# Nanobody substitutions against ribosome-binding factor A

The target was ribosome-binding factor A from Pseudomonadota.

Target sequence: MPGIDRVRRVSELVRRQVSHFILRELADEGLGIVSVTAVDMSRDLRQATVYVSSLARGPDIENLLLVLEENVPAVRRHLARALQLRRVPHLAFRYDESVERGQRLTKMIDELGLDQNMNDGA

Starting nanobody, numbered sequentially and not by an antibody scheme: ELQLVESGGGLVQAGGSLTVSCAASGRPLRALSNGWSRQAPGKERELVAVIQVFGGTDYADTVKGRFTISRDNAKNTLYLQMNSLKPEDTAMYYCAAKYLKAGEWQYWGQGTQVTVSG

The predicted pose of the binder on its target:
Amino acid sequence: MPGIDRVRRVSELVRRQVSHFILRELADEGLGIVSVTAVDMSRDLRQATVYVSSLARGPDIENLLLVLEENVPAVRRHLARALQLRRVPHLAFRYDESVERGQRLTKMIDELGLDQNMNDGA
Amino acid sequence: ELQLVESGGGLVQAGGSLTVSCAASGRPLRALSNGWSRQAPGKERELVAVIQVFGGTDYADTVKGRFTISRDNAKNTLYLQMNSLKPEDTAMYYCAAKYLKAGEWQYWGQGTQVTVSG
Repeated sequence: MPGIDRVRRVSELVRRQVSHFILRELADEGLGIVSVTAVDMSRDLRQATVYVSSLARGPDIENLLLVLEENVPAVRRHLARALQLRRVPHLAFRYDESVERGQRLTKMIDELGLDQNMNDGA
Repeated sequence: ELQLVESGGGLVQAGGSLTVSCAASGRPLRALSNGWSRQAPGKERELVAVIQVFGGTDYADTVKGRFTISRDNAKNTLYLQMNSLKPEDTAMYYCAAKYLKAGEWQYWGQGTQVTVSG
């Protein structure tokens, strides 16, 4: 299994390249403003869940996800070229509800009195 | 796999109107770039109309104001409404689709013939 540092590096590279693909390659297609907020990479680097959010006024979230999922082959081709990976991970896209979810998690952590993750890396 | 089947072609008088259709199966057209191209005998294939994922349209100068591309997402069908037809619109009309930002159209139908007589 690849080490945790490699998983973190590959995840960030995937996040950057998928962000570039969306912003630069899909801007003309009327998708609105879409951000990649996180990539959840499997430890074996075979699967990646890409979390997206939309900044466009009134986007159809369901349509956004459909468009991204139906164009996974184009995204994977971009990743193969840009990252020179021996194996391009399988991709899944999910809408990022983390603002609301993060607020709920923070509140739950506070209520439990758990030690905070203040020493998480950057 | 995405499959595209055109229909609705035929013989029409100059000045007339005709709608051609493209039924898609296997994958949703709304998530891809869709378009119509045409090829007249002895001429190169010409992209005629494109509809973007969110409904934006673009047309070749030779058909602007006369042709309208549209898509029915529920029926997974692409249309080309052709008005004020001219003999030079005579061609085989092809439905096409591609992944967003792909350099080439990856899926093609077999075509439907439109013949405009003067």

All structures and outcomes below were computed, and none was measured in an experiment.

## 1. R27K+L100K

Predicted affinity following R27K+L100K turned out lower. In the starting binder, Arg27 of CDR1 held target Glu70 by a salt bridge and a hydrogen bond to its backbone, while Leu100 of CDR3 lay against target Leu26, Glu29 and Asn71. The candidate could not be placed reliably. Lysine kept the charge at 27 but added one at a hydrophobic contact at 100, and either change may have mattered.

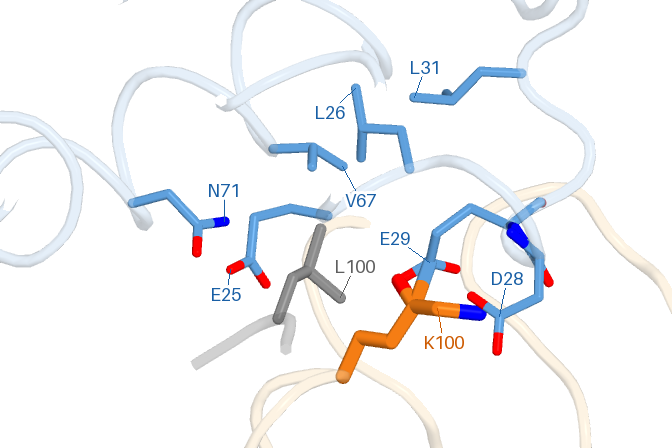
L100K, with the old side chain gray, the new one orange, and target residues including Leu26, Glu29 and Asn71 blue. In every panel, a dashed line is a polar contact in that particular model; the description keeps to bonds found in a majority of the models.

## 2. P28D+A31V

With P28D+A31V in place, modelled binding was weaker than for the parent sequence, still the starting design. Pro28 and Ala31 of CDR1 had rested on a target helix at Leu66 and Glu70, with Ala31 also touching Val67. No dependable complex emerged. Aspartate may have repelled Glu70, or valine may have crowded the helix.

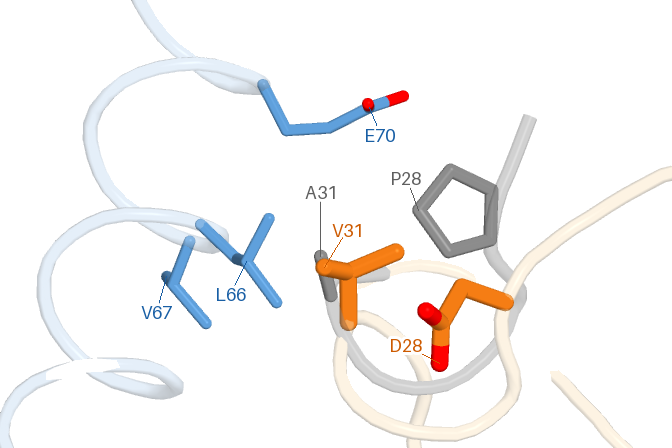
P28D+A31V beside target Leu66, Val67 and Glu70.

## 3. L100H

The L100H candidate's engagement with the target was predicted to fade. Its placement was uncertain, but the lone substitution implicated binder position 100. A flat, polar imidazole probably suited target Leu26 less well than leucine had.

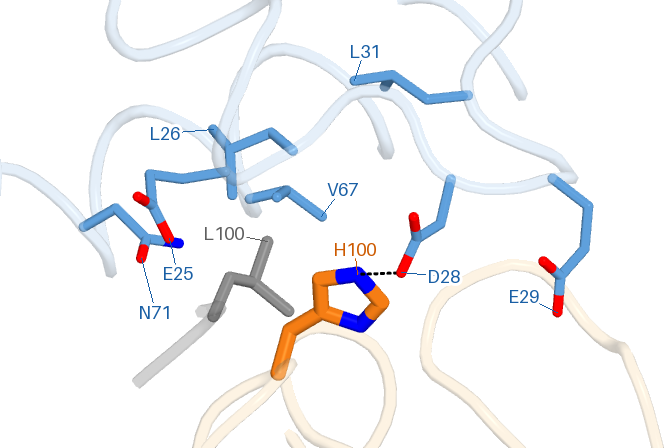
L100H among target Glu25, Leu26, Glu29 and Asn71.

## 4. A31L+F54Y

A31L+F54Y registered as a predicted regression from the parent sequence. Binder Ala31 had sat against the helix, and Phe54 of CDR2 against the target loop at Glu29, Gly30 and Leu31. Leucine may have been too bulky at 31, but there was no trustworthy model, and the two effects could not be separated.

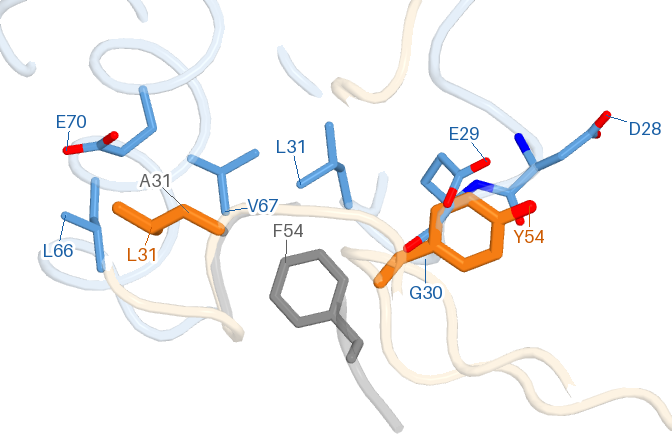
A31L+F54Y laid onto the parent's pose, near target Glu29, Leu31, Leu66 and Glu70.

## 5. L100N

Computed affinity following L100N came out lower, with no settled binding geometry. Asparagine is close to leucine in size but polar, so the result suggested that the contact with target Leu26 depended on hydrophobic character.

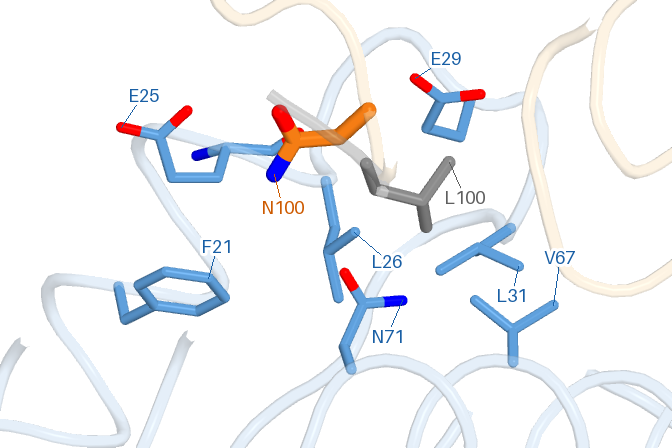
L100N near target Phe21, Leu26 and Asn71.

## 6. Y99R

With Y99R in place, predicted binding was weaker than for the parent sequence. Tyr99 of CDR3 had covered target Asn71 and Pro73. Arginine's contacts could not be established, but a flexible, charged chain plausibly made a poor substitute for a ring against proline.

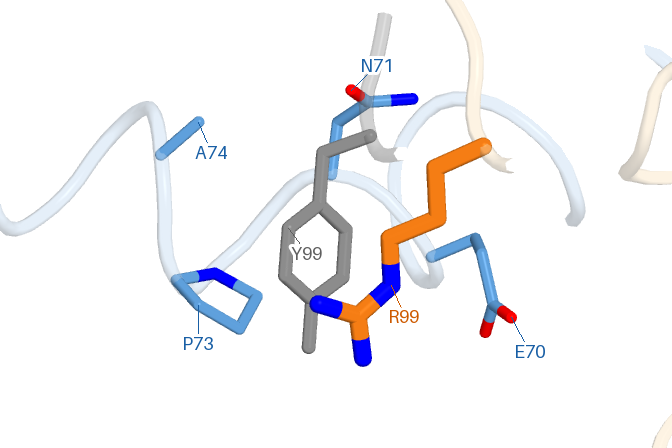
Y99R beside target Glu70, Asn71, Pro73 and Ala74.

## 7. L100I

The L100I candidate's engagement was predicted to intensify. Binder Ile100 kept leucine's packing against target Leu26 and Asn71, and its backbone still hydrogen-bonded to Asn71. It gave up target Glu29, and binder Phe54 lost target Gly30. The position stayed aliphatic, but these contacts did not explain the gain. This candidate became the parent sequence.

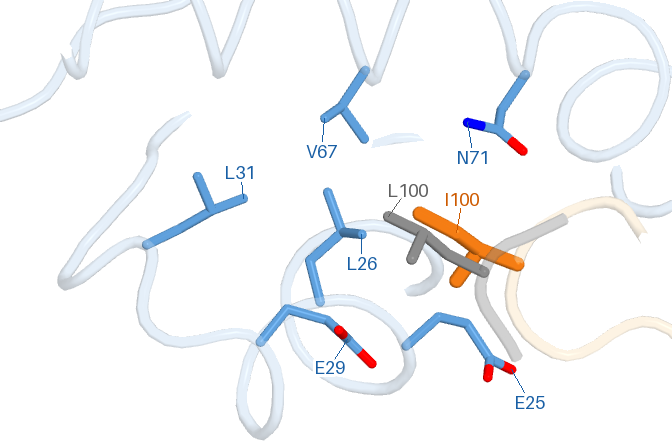
L100I among target Leu26, Glu29, Val67 and Asn71.

## 8. A31N

A31N marked a large predicted regression from the new parent sequence, and no reliable complex was found. Alanine's methyl group had fitted against the target helix around Leu66, Val67 and Glu70, where a larger, polar amide probably lacked room.

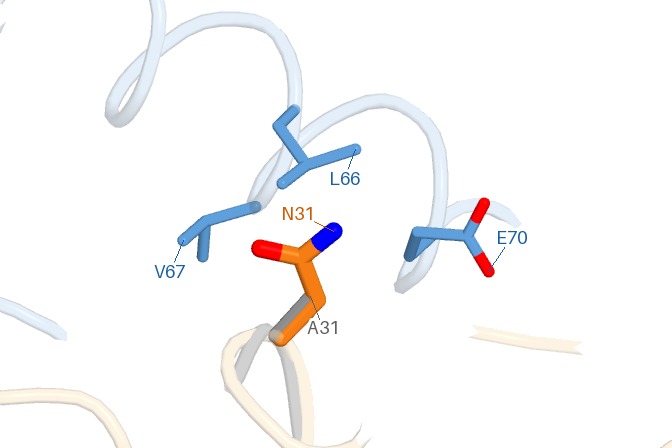
A31N laid onto the parent's pose, beside target Leu66, Val67 and Glu70.

## 9. A31P

Predicted affinity following A31P turned out far lower. In the starting design, the backbone of binder Ala31 had hydrogen-bonded to target Asn71. Proline restricts backbone shape and may have distorted this part of CDR1, although the model was too uncertain to show it.

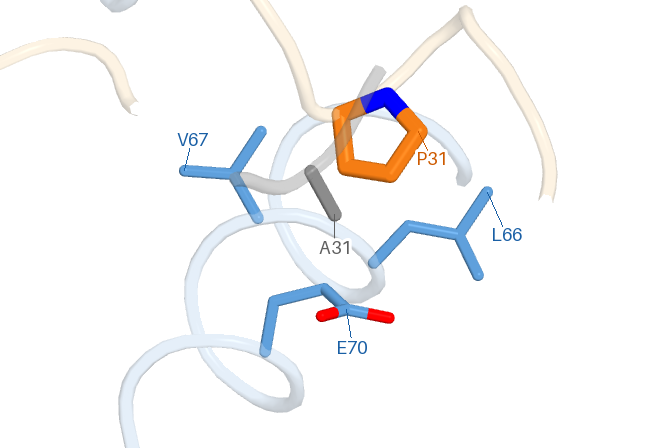
A31P facing target Leu66, Val67 and Glu70.

## 10. P28V+I100M

With P28V+I100M in place, modelled binding was far weaker than for the parent sequence, and the new contacts were unresolved. Both substitutions were nonpolar, so hydrophobicity alone seemed insufficient. The binder may have missed proline's rigidity beside target Leu66, isoleucine's branched shape beside target Leu26, or both.

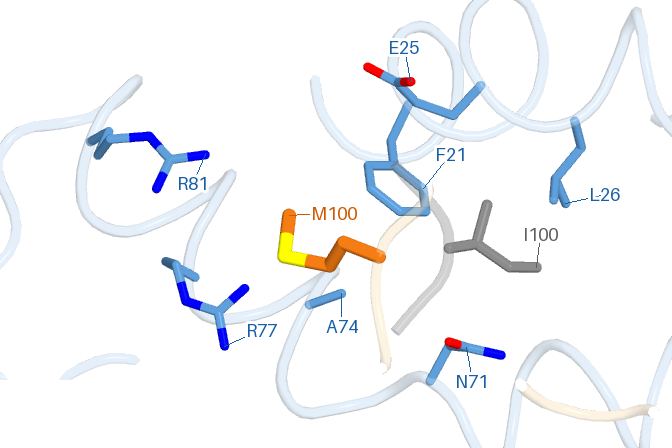
I100M laid onto the parent's pose, near target Phe21, Glu25, Leu26 and Asn71.

## 11. R27A+R30Y

The R27A+R30Y candidate's engagement was predicted to fade sharply, leaving no credible arrangement. Alanine could not reproduce the salt bridge from binder Arg27 to target Glu70, and tyrosine put a rigid ring where binder Arg30 had leaned on target Leu66. The missing charge pair was a plausible cause, but it was not isolated.

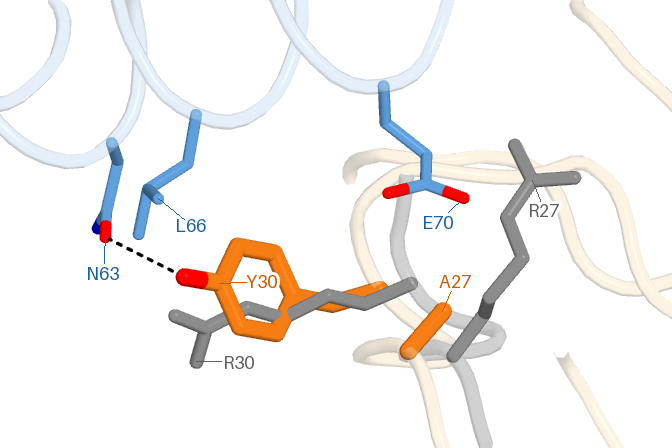
R27A+R30Y beside target Asn63, Leu66 and Glu70.

## 12. V53K

V53K amounted to a large computed regression from the parent sequence. Val53 of CDR2 had made a hydrophobic contact with target Val67. Lysine could not be located with confidence, but its length and charge probably fitted this nonpolar spot badly.

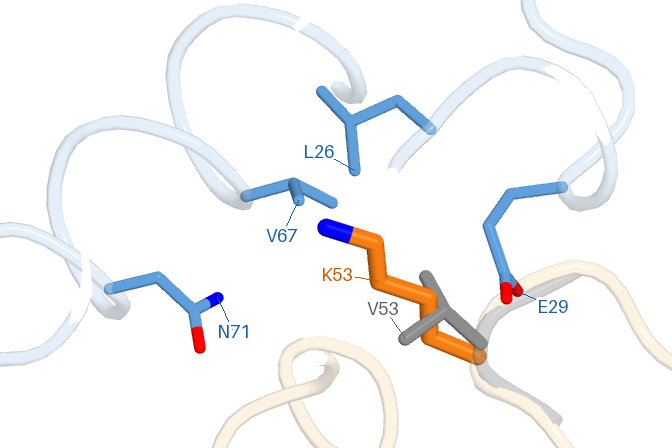
V53K laid onto the parent's pose, near target Leu26, Glu29, Val67 and Asn71.

## 13. I100R+K101Y

Expected affinity following I100R+K101Y was far lower, and the binder's position was poorly defined. Its Ile100 had touched target Leu26 and Asn71, and its Lys101 target Glu25. Arginine fitted the pattern of unfavorable polar residues at 100, though removing lysine beside an acidic residue may also have contributed.

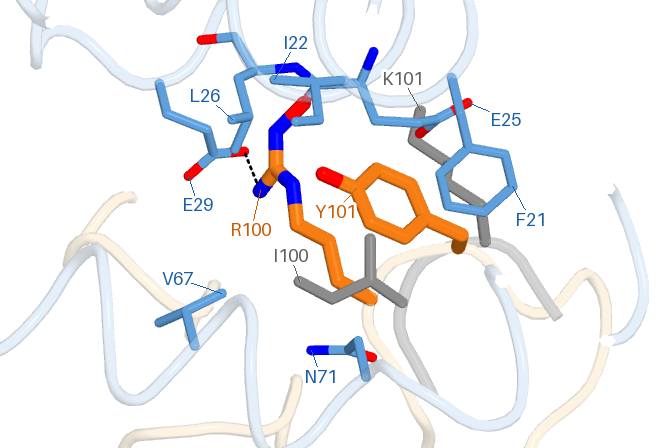
I100R+K101Y among target Phe21, Glu25, Leu26 and Asn71.

## 14. F54Y+Q106E

With F54Y+Q106E in place, predicted binding was stronger than for the parent sequence. Binder Phe54 had touched target Leu31, whereas the more polar Tyr54 lay against Asp28 and Glu29 of the same loop. Gln106 of CDR3 had lacked a steady partner, but Glu106 formed a salt bridge with target Arg77. That charge pair offered a likely explanation, though neither substitution was tested alone. Both were carried forward with Ile100.

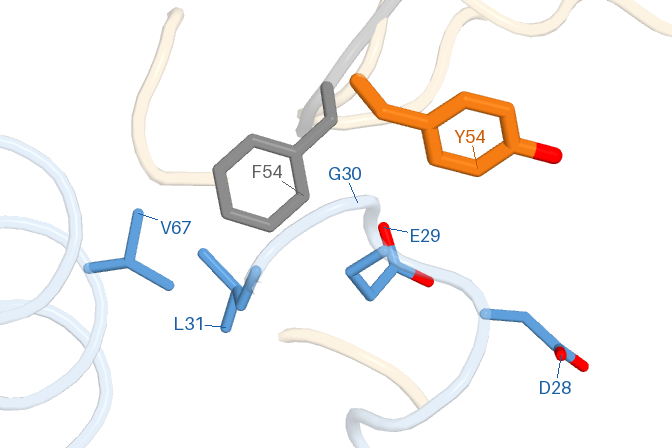
F54Y beside target Asp28, Glu29, Gly30 and Leu31.

## 15. Y99K+I100L

The Y99K+I100L candidate's modelled engagement fell steeply, and no convincing complex remained. Binder Tyr99 had spanned target Glu70, Asn71, Pro73 and Ala74, a surface that lysine probably covered poorly. However, leucine at 100 had also ranked below isoleucine earlier, so the loss could not be assigned to Y99K alone.

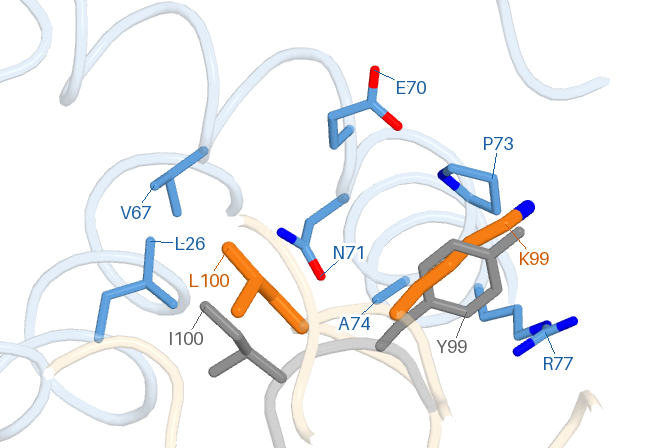
Y99K+I100L laid onto the parent's pose, near target Leu26, Asn71, Pro73 and Ala74.

## 16. L32Y+Y54F

L32Y+Y54F was a predicted step back from the parent sequence. Leu32 of CDR1 had only grazed target Glu70 and Asn71. Tyr32 hydrogen-bonded to Glu70, but binder Arg27 lost its bond to that residue's backbone, so one polar contact may have displaced another. Binder Phe54 lay against target Glu29, Gly30 and Leu31, giving up Asp28, and binder Val53 regained target Val67. The added contacts did not produce a net benefit.

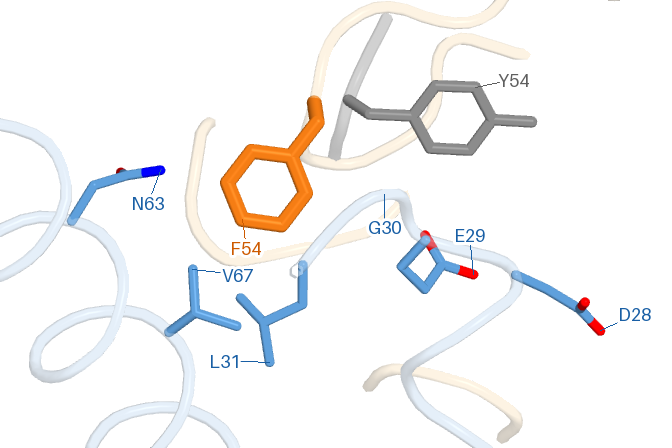
Y54F near target Asp28, Glu29, Gly30 and Leu31.

## 17. L32F+I100L

Predicted affinity following L32F+I100L turned out far higher. Binder Phe32 packed against target Glu70, which Leu32 had merely brushed. Binder Leu100 kept target Leu26 and Asn71, including the backbone hydrogen bond, and exchanged Glu29 for Phe21 and Glu25. Next to it, Lys101 gained a hydrogen bond to the backbone of target Arg24 and another through its own backbone to Glu25. Binder Val53 picked up target Val67, while binder Ala31 lost Leu66 and Val67.

Leucine had ranked below isoleucine in candidate 7. Phe32 may therefore have supplied the gain, or the altered surroundings may have suited leucine better. Both substitutions entered the parent sequence.

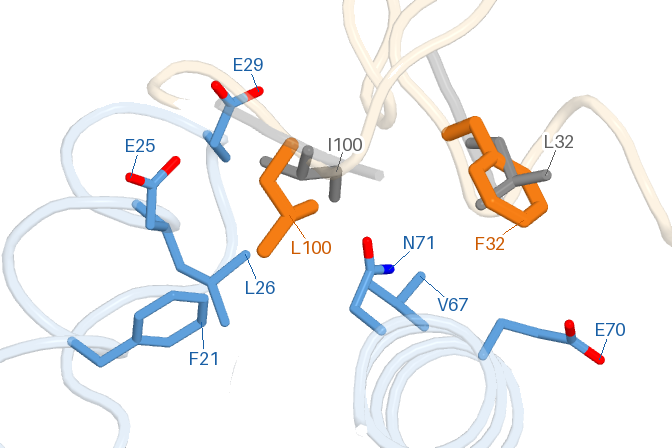
L32F+I100L among target Phe21, Glu25, Leu26, Glu70 and Asn71.

## 18. Q52K+Y99D

With Q52K+Y99D in place, computed binding was far weaker than for the parent sequence, and the geometry was uncertain. Gln52 of CDR2 had scarcely reached target Glu29, whereas binder Tyr99 had covered target Asn71, Pro73 and Ala74. Replacing that ring with a short carboxylate seemed the likelier cause, though an effect of Lys52 could not be excluded.

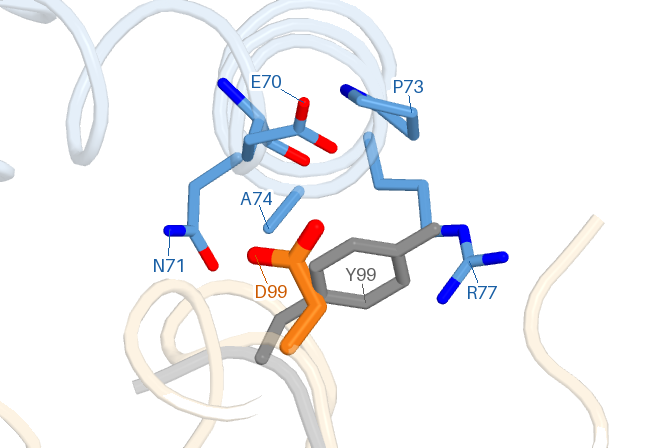
Y99D laid onto the parent's pose, beside target Asn71, Pro73 and Ala74.

## 19. Y54F+Y99D

The Y54F+Y99D candidate's engagement was predicted to fade greatly, with no dependable structure. Binder position 54, which had touched target Glu29 and Leu31, lost only a hydroxyl, while position 99 lost its ring. A second large decline with Y99D pointed toward that substitution without isolating it.

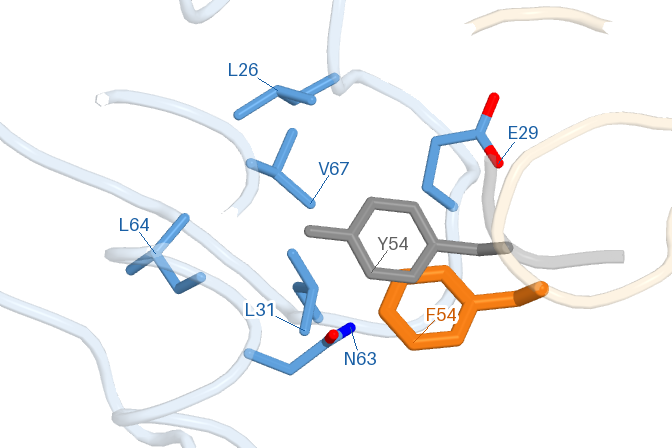
Y54F laid onto the parent's pose, near target Glu29, Leu31 and Val67.

## The best design and what the predictions favored

Candidate 17 was the best overall and was predicted to bind far better than the start. It differed from it by L32F+F54Y+Q106E, since position 100 had returned to leucine.

Final sequence: ELQLVESGGGLVQAGGSLTVSCAASGRPLRAFSNGWSRQAPGKERELVAVIQVYGGTDYADTVKGRFTISRDNAKNTLYLQMNSLKPEDTAMYYCAAKYLKAGEWEYWGQGTQVTVSG

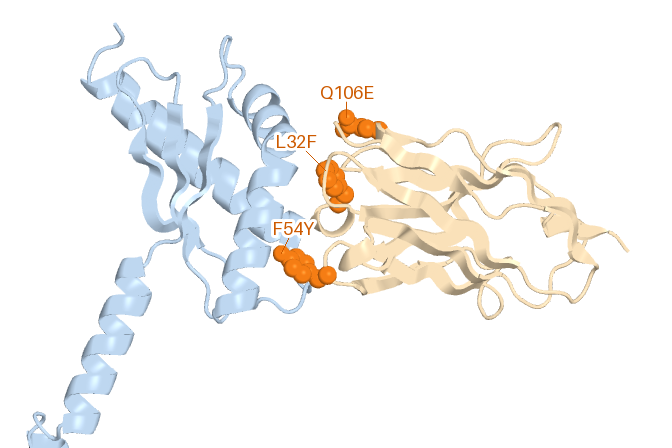
The whole final complex, with the target pale blue, the binder pale orange, and side chains that differ from the start as orange spheres.

Along the target helix bearing Leu66 and Glu70, the predictions favored a CDR1 with Arg27 paired to Glu70, Pro28 and Arg30 against Leu66, a small alanine at 31, and phenylalanine at 32. In CDR2, they favored nonpolar Val53 against target Val67, with Tyr54 on the loop at Glu29 and Leu31.

In CDR3, they favored aromatic Tyr99 over target Asn71, Pro73 and Ala74, and a branched aliphatic residue at 100 against target Leu26, its backbone bonded to Asn71. Binder Lys101 and Ala102 added backbone hydrogen bonds to target Glu25, and binder Glu106 paired with target Arg77. Support for Phe32, Tyr54 and Glu106 came only from paired substitutions.

The clearest things to avoid, according to the predictions, were polar side chains at binder position 100, asparagine or proline at 31, lysine at 53, and a charged residue in place of the ring at 99.